The target was D-alanyl-D-alanine dipeptidase from Enterococcus faecium.

Target sequence: MEIGFTFLDEIVHGVRWDAKYATWDNFTGKPVDGYEVNRIVGTYELAESLLKAKELAATQGYGLLLWDGYRPKRAVNCFMQWAAQPENNLTKESYYPNIDRTEMISKGYVASKSSHSRGSAIDLTLYRLDTGELVPMGSRFDFMDERSHHAANGISCNEAQNRRRLRSIMENSGFEAYSLEWWHYVLRDEPYPNSYFDFPVK

Starting minibinder: RELKSPEDYDDPREAYLEYKENGSEEELADYFVDQIYEVFGTNEAVLAFLEFQLELLLEKMEKNGPTPDQIENAEFIEKIIERVEERLAEEAQ

Predicted starting complex, target first:
Amino acid sequence: MEIGFTFLDEIVHGVRWDAKYATWDNFTGKPVDGYEVNRIVGTYELAESLLKAKELAATQGYGLLLWDGYRPKRAVNCFMQWAAQPENNLTKESYYPNIDRTEMISKGYVASKSSHSRGSAIDLTLYRLDTGELVPMGSRFDFMDERSHHAANGISCNEAQNRRRLRSIMENSGFEAYSLEWWHYVLRDEPYPNSYFDFPVK
Amino acid sequence: RELKSPEDYDDPREAYLEYKENGSEEELADYFVDQIYEVFGTNEAVLAFLEFQLELLLEKMEKNGPTPDQIENAEFIEKIIERVEERLAEEAQ
């Protein structure tokens, strides 16, 4: 692991996580290259701001569930290689029902670089502390659709309110939202704003 | 509003959407060519990948279409192929 990076679970005590690209449940349909353990890595600065977000969420009765943080460049290349393969319909209905796989690269759904490879981006959701249940957000993690935009039409008022709640928590903790993905946030003051790393999560 | 260079956007989807609405197809094509080279390496591998993708898309268009989005994507892939062919020609000089 590079200097300046940590497992987020070592700093953000009590946070929940499920590193989706270390599992079979992601849009590629298999564990992604570079994810050798189901743990999430990020910069210390990301971890410190996540701790603030976790504390703020807790005052409102919510916990944080993390899905991805630092993403090795080899994993991003794996996404590009996946997009280059013929459609096999293994994950399409669950993750990209309205996108042709041949359009993934040309329409920017996958690319050779990701902000996650800089170490200070995070994909997450809320869960209710009293029940442990995930908060309904209107689409699943990595659902590649306009439905996943912050301004999406066709989600319920409750789902829209929940997205705004996550956004308020994150923006008040030093993060910036990405309008096209309700789960994705980047630290405003990244320590490595121009570096894309390629060490494995292990 | 003012467009950034495509690689200066936080996310390639954002770059695509901004350039589709307000930008230069040439700059977007150059950006996607650069990304493809970063992954596939040689001119020959990049061209083979693009030609295979175009073949799959045209096959789908013949079977089910074409839709306006499929036509637009096919035209974009063809433009990218043209850029790779230009790079090959420049490399041979």

Every structure and binding outcome here was predicted by computer, and none was checked by experiment.

Round 1 tried D11S+E38D+N73Q, which was predicted to leave binding about the same. The shorter D38, on the binder's second helix, kept its hydrogen bond to target S112 but lost the salt bridge to target K73. Binder S11 still bonded to target Y178, while Q73 gained a hydrogen bond to target S106. Gains and losses may have cancelled, and the starting design remained the incumbent, the best so far.

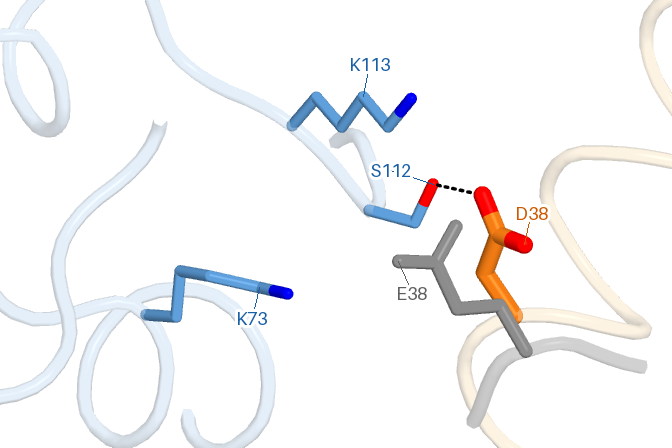
E38D, with the old side chain in gray, the new one in orange, and target K73, S112 and K113 in blue. Dashes in these pictures mark polar contacts in a single prediction; some don't hold up in repeat predictions, and the text doesn't count them.

In round 2, D11G+P12S+D69S was predicted to be helpful and became the incumbent. Glycine at loop position 11 gave up a hydrogen bond to target Y178 but removed a negative charge near target E181. On the binder's first helix, S12 hydrogen-bonded to the backbone of target G108, which proline could not do, and on its fourth, S69 bonded to target K107. Less repulsion and the new bonds were both plausible contributors.

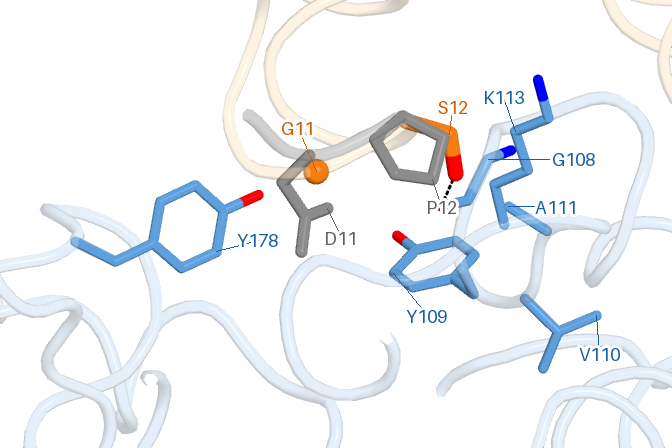
P12S and D11G beside target G108, Y109, V110, A111 and Y178.

D10Q+E14M+E38D, in round 3, made no real difference to predicted binding and was set aside. Binder position 10 traded hydrogen bonds with target S115 and H184 for others with E176 and the A177 backbone. Binder M14 added a nonpolar contact with target L180, while D38 no longer reached target K113.

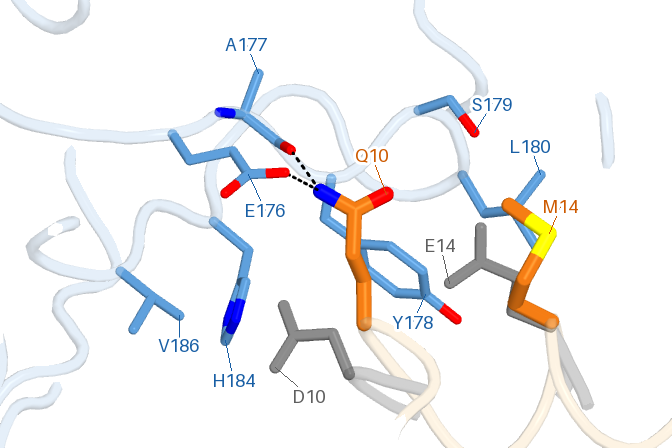
D10Q and E14M near target E176, A177, Y178, L180 and H184.

Round 4 made a single change, S12M, and the design was predicted to bind worse. Methionine rested against target A111 but lost serine's bond to the target G108 backbone, and nearby binder D10 let go of target S115 and H184. The longer side chain may have been too bulky for this spot, so serine stayed.

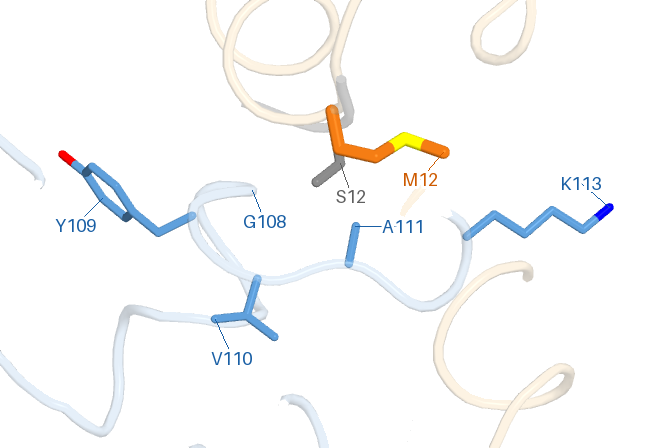
S12M with target G108, Y109, V110 and A111.

For Q35I+S69E+N73R in round 5, predicted binding was far worse. In the incumbent, these positions had hydrogen-bonded to the target's S112 backbone, K107 and S106, respectively. Isoleucine has no side-chain group for such a bond, but the variant could not be placed reliably on the target, leaving the cause unresolved.

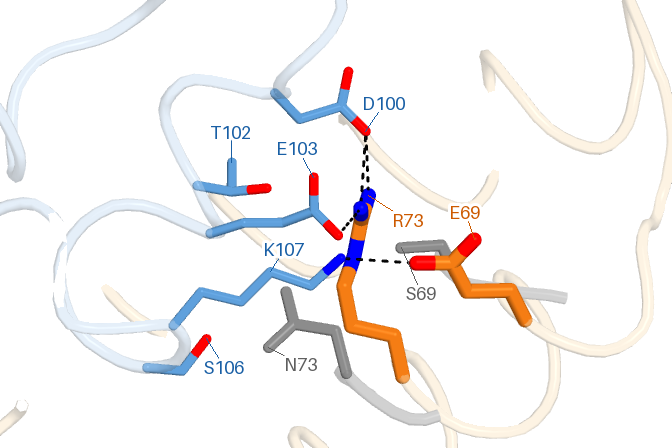
N73R and S69E alongside target D100, T102, E103, S106 and K107.

Round 6 brought E38D+F76D+I80M, which was predicted to bind far better and took over as incumbent. On the binder's fourth helix, M80 reached target S106, where isoleucine had made no lasting contact. Binder D76 only grazed target K107, much as phenylalanine had grazed S106, but binder E72 gained a salt bridge to that lysine. Binder D38 kept its bond to target S112. Since E38D had already appeared in two neutral rounds, the fourth-helix changes seemed the likelier cause, though neither was tested alone.

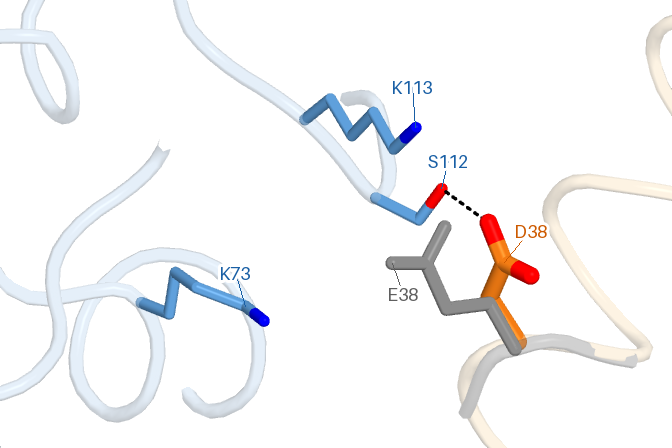
E38D next to target K73, S112 and K113.

S12P+Q35N+N73Q followed in round 7 and was predicted to be very harmful. Proline removed the hydrogen bond to the target G108 backbone, and binder D10 lost its bonds to target S115 and H184. Binder Q73 held target T102 but dropped the bond to S106, while N35 still bonded to target S112. Several small disruptions may have added up.

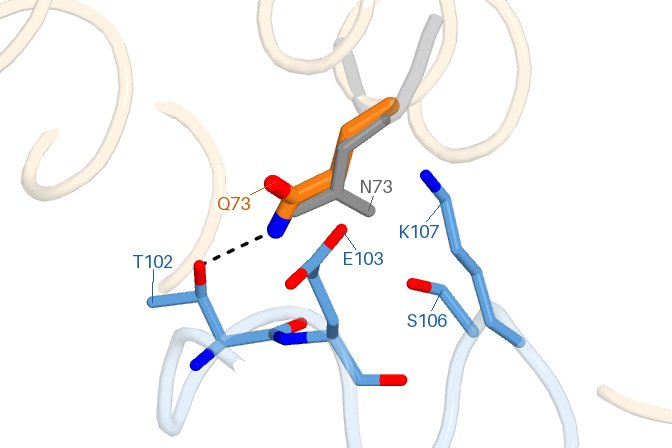
N73Q among target T102, E103, S106 and K107.

With D8E+D10E+Y37F, round 8 produced a design predicted to bind better, and all three changes were carried forward. Binder E10, one carbon longer than aspartate, kept the hydrogen bonds to target S115 and H184 and also settled against that histidine. Binder positions 8 and 37 had no consistent target contact before or after. That pointed toward position 10, without excluding indirect effects from the others.

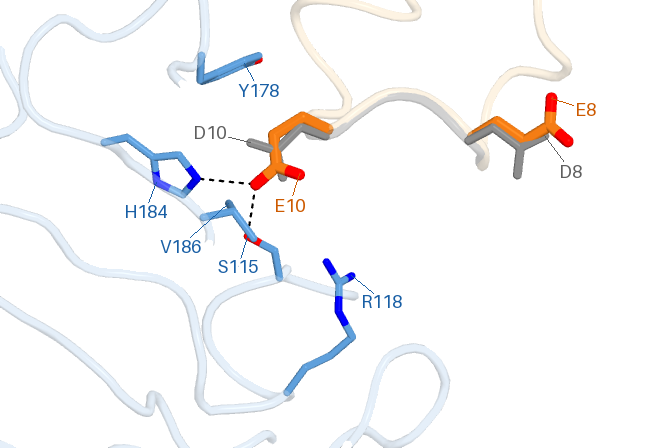
D10E and D8E with target S115, R118, Y178 and H184.

Round 9 tested E10H+Q35A+M80Q, and predicted binding fell sharply. The incumbent had used E10 against target S115 and H184, Q35 against target A111 and S112, and its own M80 against target S106. No dependable bound arrangement emerged, perhaps because separate parts of the interface were disturbed at once.

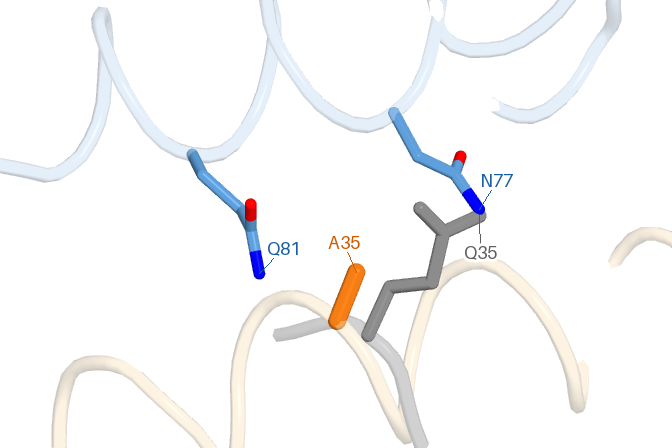
Q35A near target N77 and Q81, with the old binder overlaid on the new pose.

R13D+E14V+I36W, in round 10, was predicted to bind far worse, and its position on the target was uncertain. Binder R13 had hydrogen-bonded along target K107, G108 and Y109 while lying against Y109 and L180. Binder E14 had touched target Y178, and I36 target I105. A short, acidic aspartate was probably a poor substitute for arginine, and tryptophan may have crowded its site.

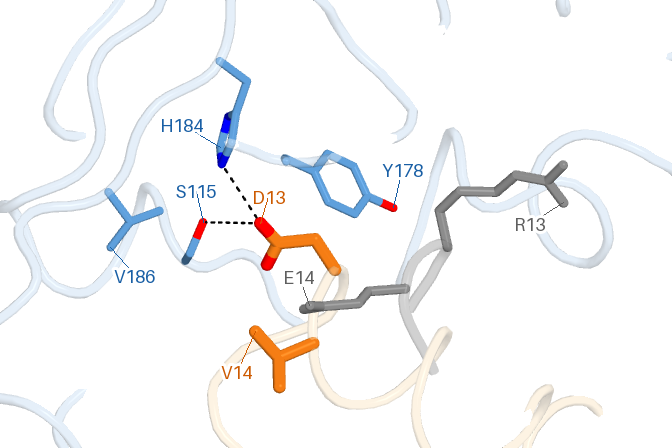
R13D and E14V near target S115, Y178 and H184, with the old binder overlaid on the new pose.

In round 11, F49V was predicted to be slightly helpful and was kept. Phenylalanine on the binder's third helix had pressed against target A84 and I105, which valine only brushed. Elsewhere, binder S12 gained a hydrogen bond to the target V110 backbone, and binder V39 met target N77 and S112. The smaller side chain may have let the other helices sit a little closer.

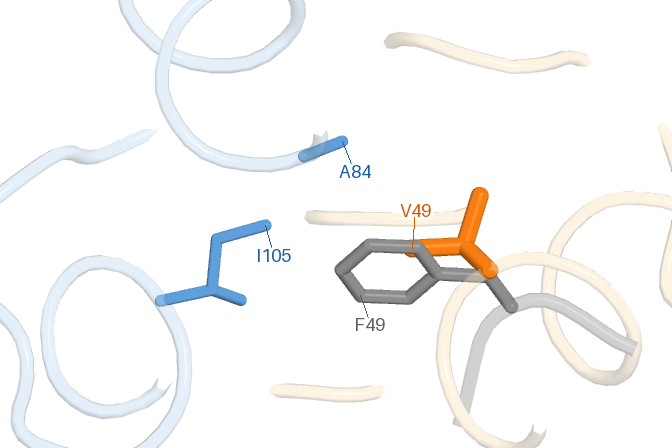
F49V opposite target A84 and I105.

Round 12's S69D+N73Q+M80L was predicted to be harmless but no improvement, so the incumbent stood. Leucine covered target S106 as methionine had, and binder Q73 retained hydrogen bonds to target S106 and the T102 backbone. The bond from binder position 69 to target E103 disappeared, as did the salt bridge from binder E72 to target K107, suggesting that neither was essential.

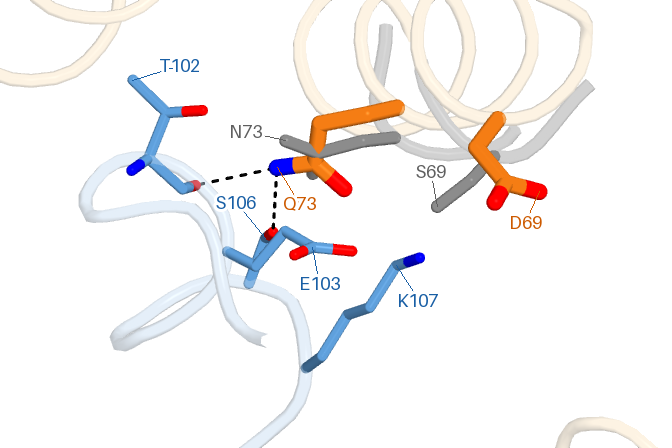
N73Q and S69D facing target T102, E103, S106 and K107.

Round 13 combined R13F+Y16D+N73Y, with a large predicted loss of binding. Binder R13, Y16 and N73 had all contacted target K107, and N73 had also hydrogen-bonded to target T102 and S106. Changing so much around one stretch of the target may have undone the fit, but the modelled complex was too uncertain to show how.

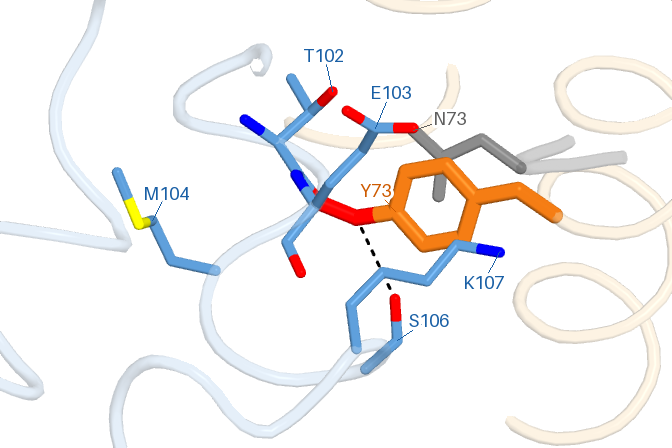
N73Y beside target T102, E103, M104, S106 and K107.

R13Y on its own, in round 14, was predicted to bind about as well as the incumbent and was not adopted. Tyrosine preserved arginine's contacts with target Y109 and L180, its hydrogen bond to Y109 and its main-chain bond to target G108. A positive charge therefore seemed unnecessary here, given another large side chain with a polar tip.

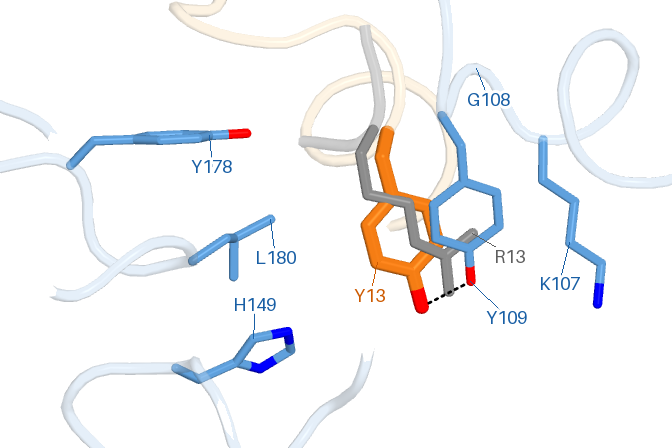
R13Y with target K107, G108, Y109 and L180.

G11H+F32I+Q35A was round 15's combination, and it was predicted to be very harmful. Binder G11 had lain at the edge of target Y178, F32 against target G108, and Q35 along target A111 and S112. There was no trustworthy placement from which to read new contacts. As in rounds 5 and 9, losing the glutamine was a suspect, but the accompanying changes could have been responsible.

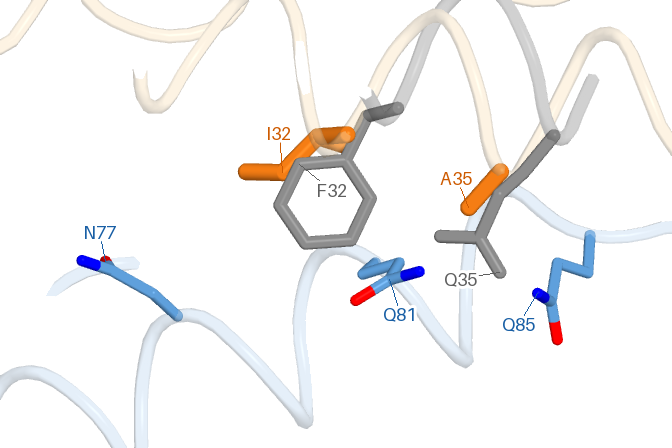
Q35A and F32I near target N77, Q81 and Q85, with the old binder overlaid on the new pose.

Round 16 tried S12P+N73H+V84T, and predicted binding held steady, leaving the incumbent in place. Binder H73 kept hydrogen bonds to target S106 and the T102 backbone, and binder position 84 stayed off the interface. Proline lost serine's bonds to the target backbone but added contact with target A111, so S12P alone seemed an unlikely explanation for round 7.

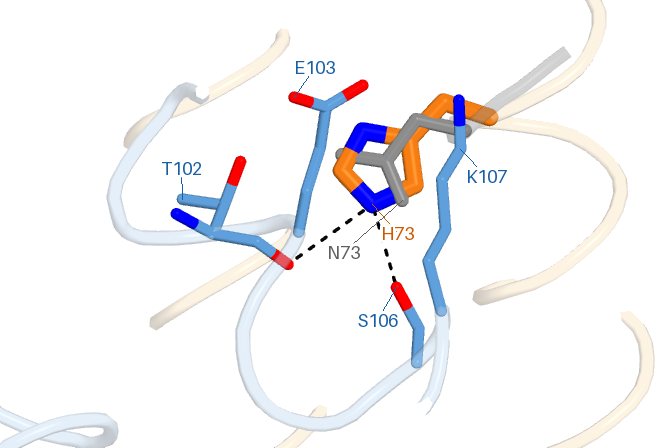
N73H amid target T102, E103, S106 and K107.

In round 17, Q35N+D38Y+N73E was predicted to bind worse. Binder E73 brought a negative charge close to target D100 and E103 and lost the hydrogen bond to S106. Binder Y38 exchanged a hydrogen bond to target S112 for one to target K73, while N35 stayed bonded to target S112. Charge repulsion was a reasonable explanation, though it was not isolated.

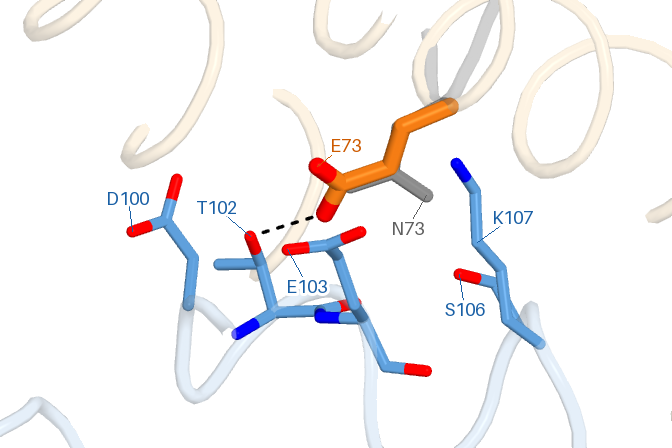
N73E near target D100, T102, E103, S106 and K107.

The best design overall was the one from round 11, predicted to bind far better than the start. It carried D8E+D10E+D11G+P12S+Y37F+E38D+F49V+D69S+F76D+I80M.

Final sequence: RELKSPEEYEGSREAYLEYKENGSEEELADYFVDQIFDVFGTNEAVLAVLEFQLELLLEKMEKNGPTPSQIENAEDIEKMIERVEERLAEEAQ

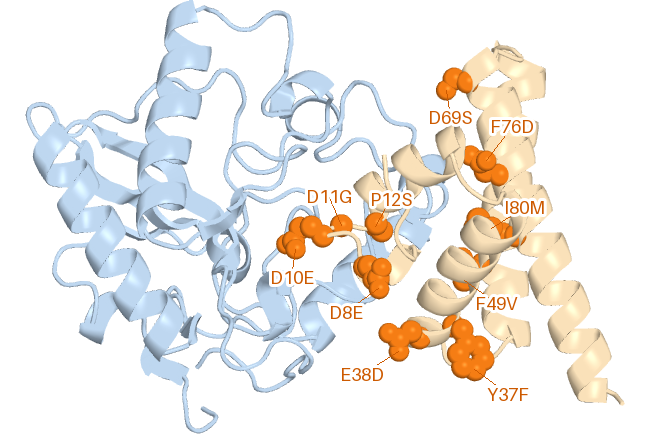
The final complex, with the target in pale blue, the binder in pale orange and the side chains that differ from the start as orange spheres.

The predictions favored a binder that followed the target from T102 to S112 with hydrogen bonds, many to its backbone. Binder position 13 suited arginine or tyrosine lying against target Y109 and L180. Position 35 did best as glutamine, bonded to target S112: every design replacing it fared worse, although always with other changes present. Position 73 suited a neutral polar residue reaching target T102 and S106, namely asparagine, with histidine or glutamine tolerated in some combinations.

Near the binder's first helix, the favored set was glutamate at 10 against target S115 and H184, glycine at 11, and a compact residue at 12. Methionine or leucine at binder position 80 covered target S106, and valine was slightly preferred to phenylalanine at 49. Binder V39 and F40 against target M80, and binder K60 paired with target D100, also formed part of the interface but were never varied.

The clearest thing to avoid was methionine at binder position 12, the only change predicted to be harmful in isolation. With less certainty, the predictions also argued against aspartate at 13, nonpolar residues at 35, and glutamate, arginine or tyrosine at 73.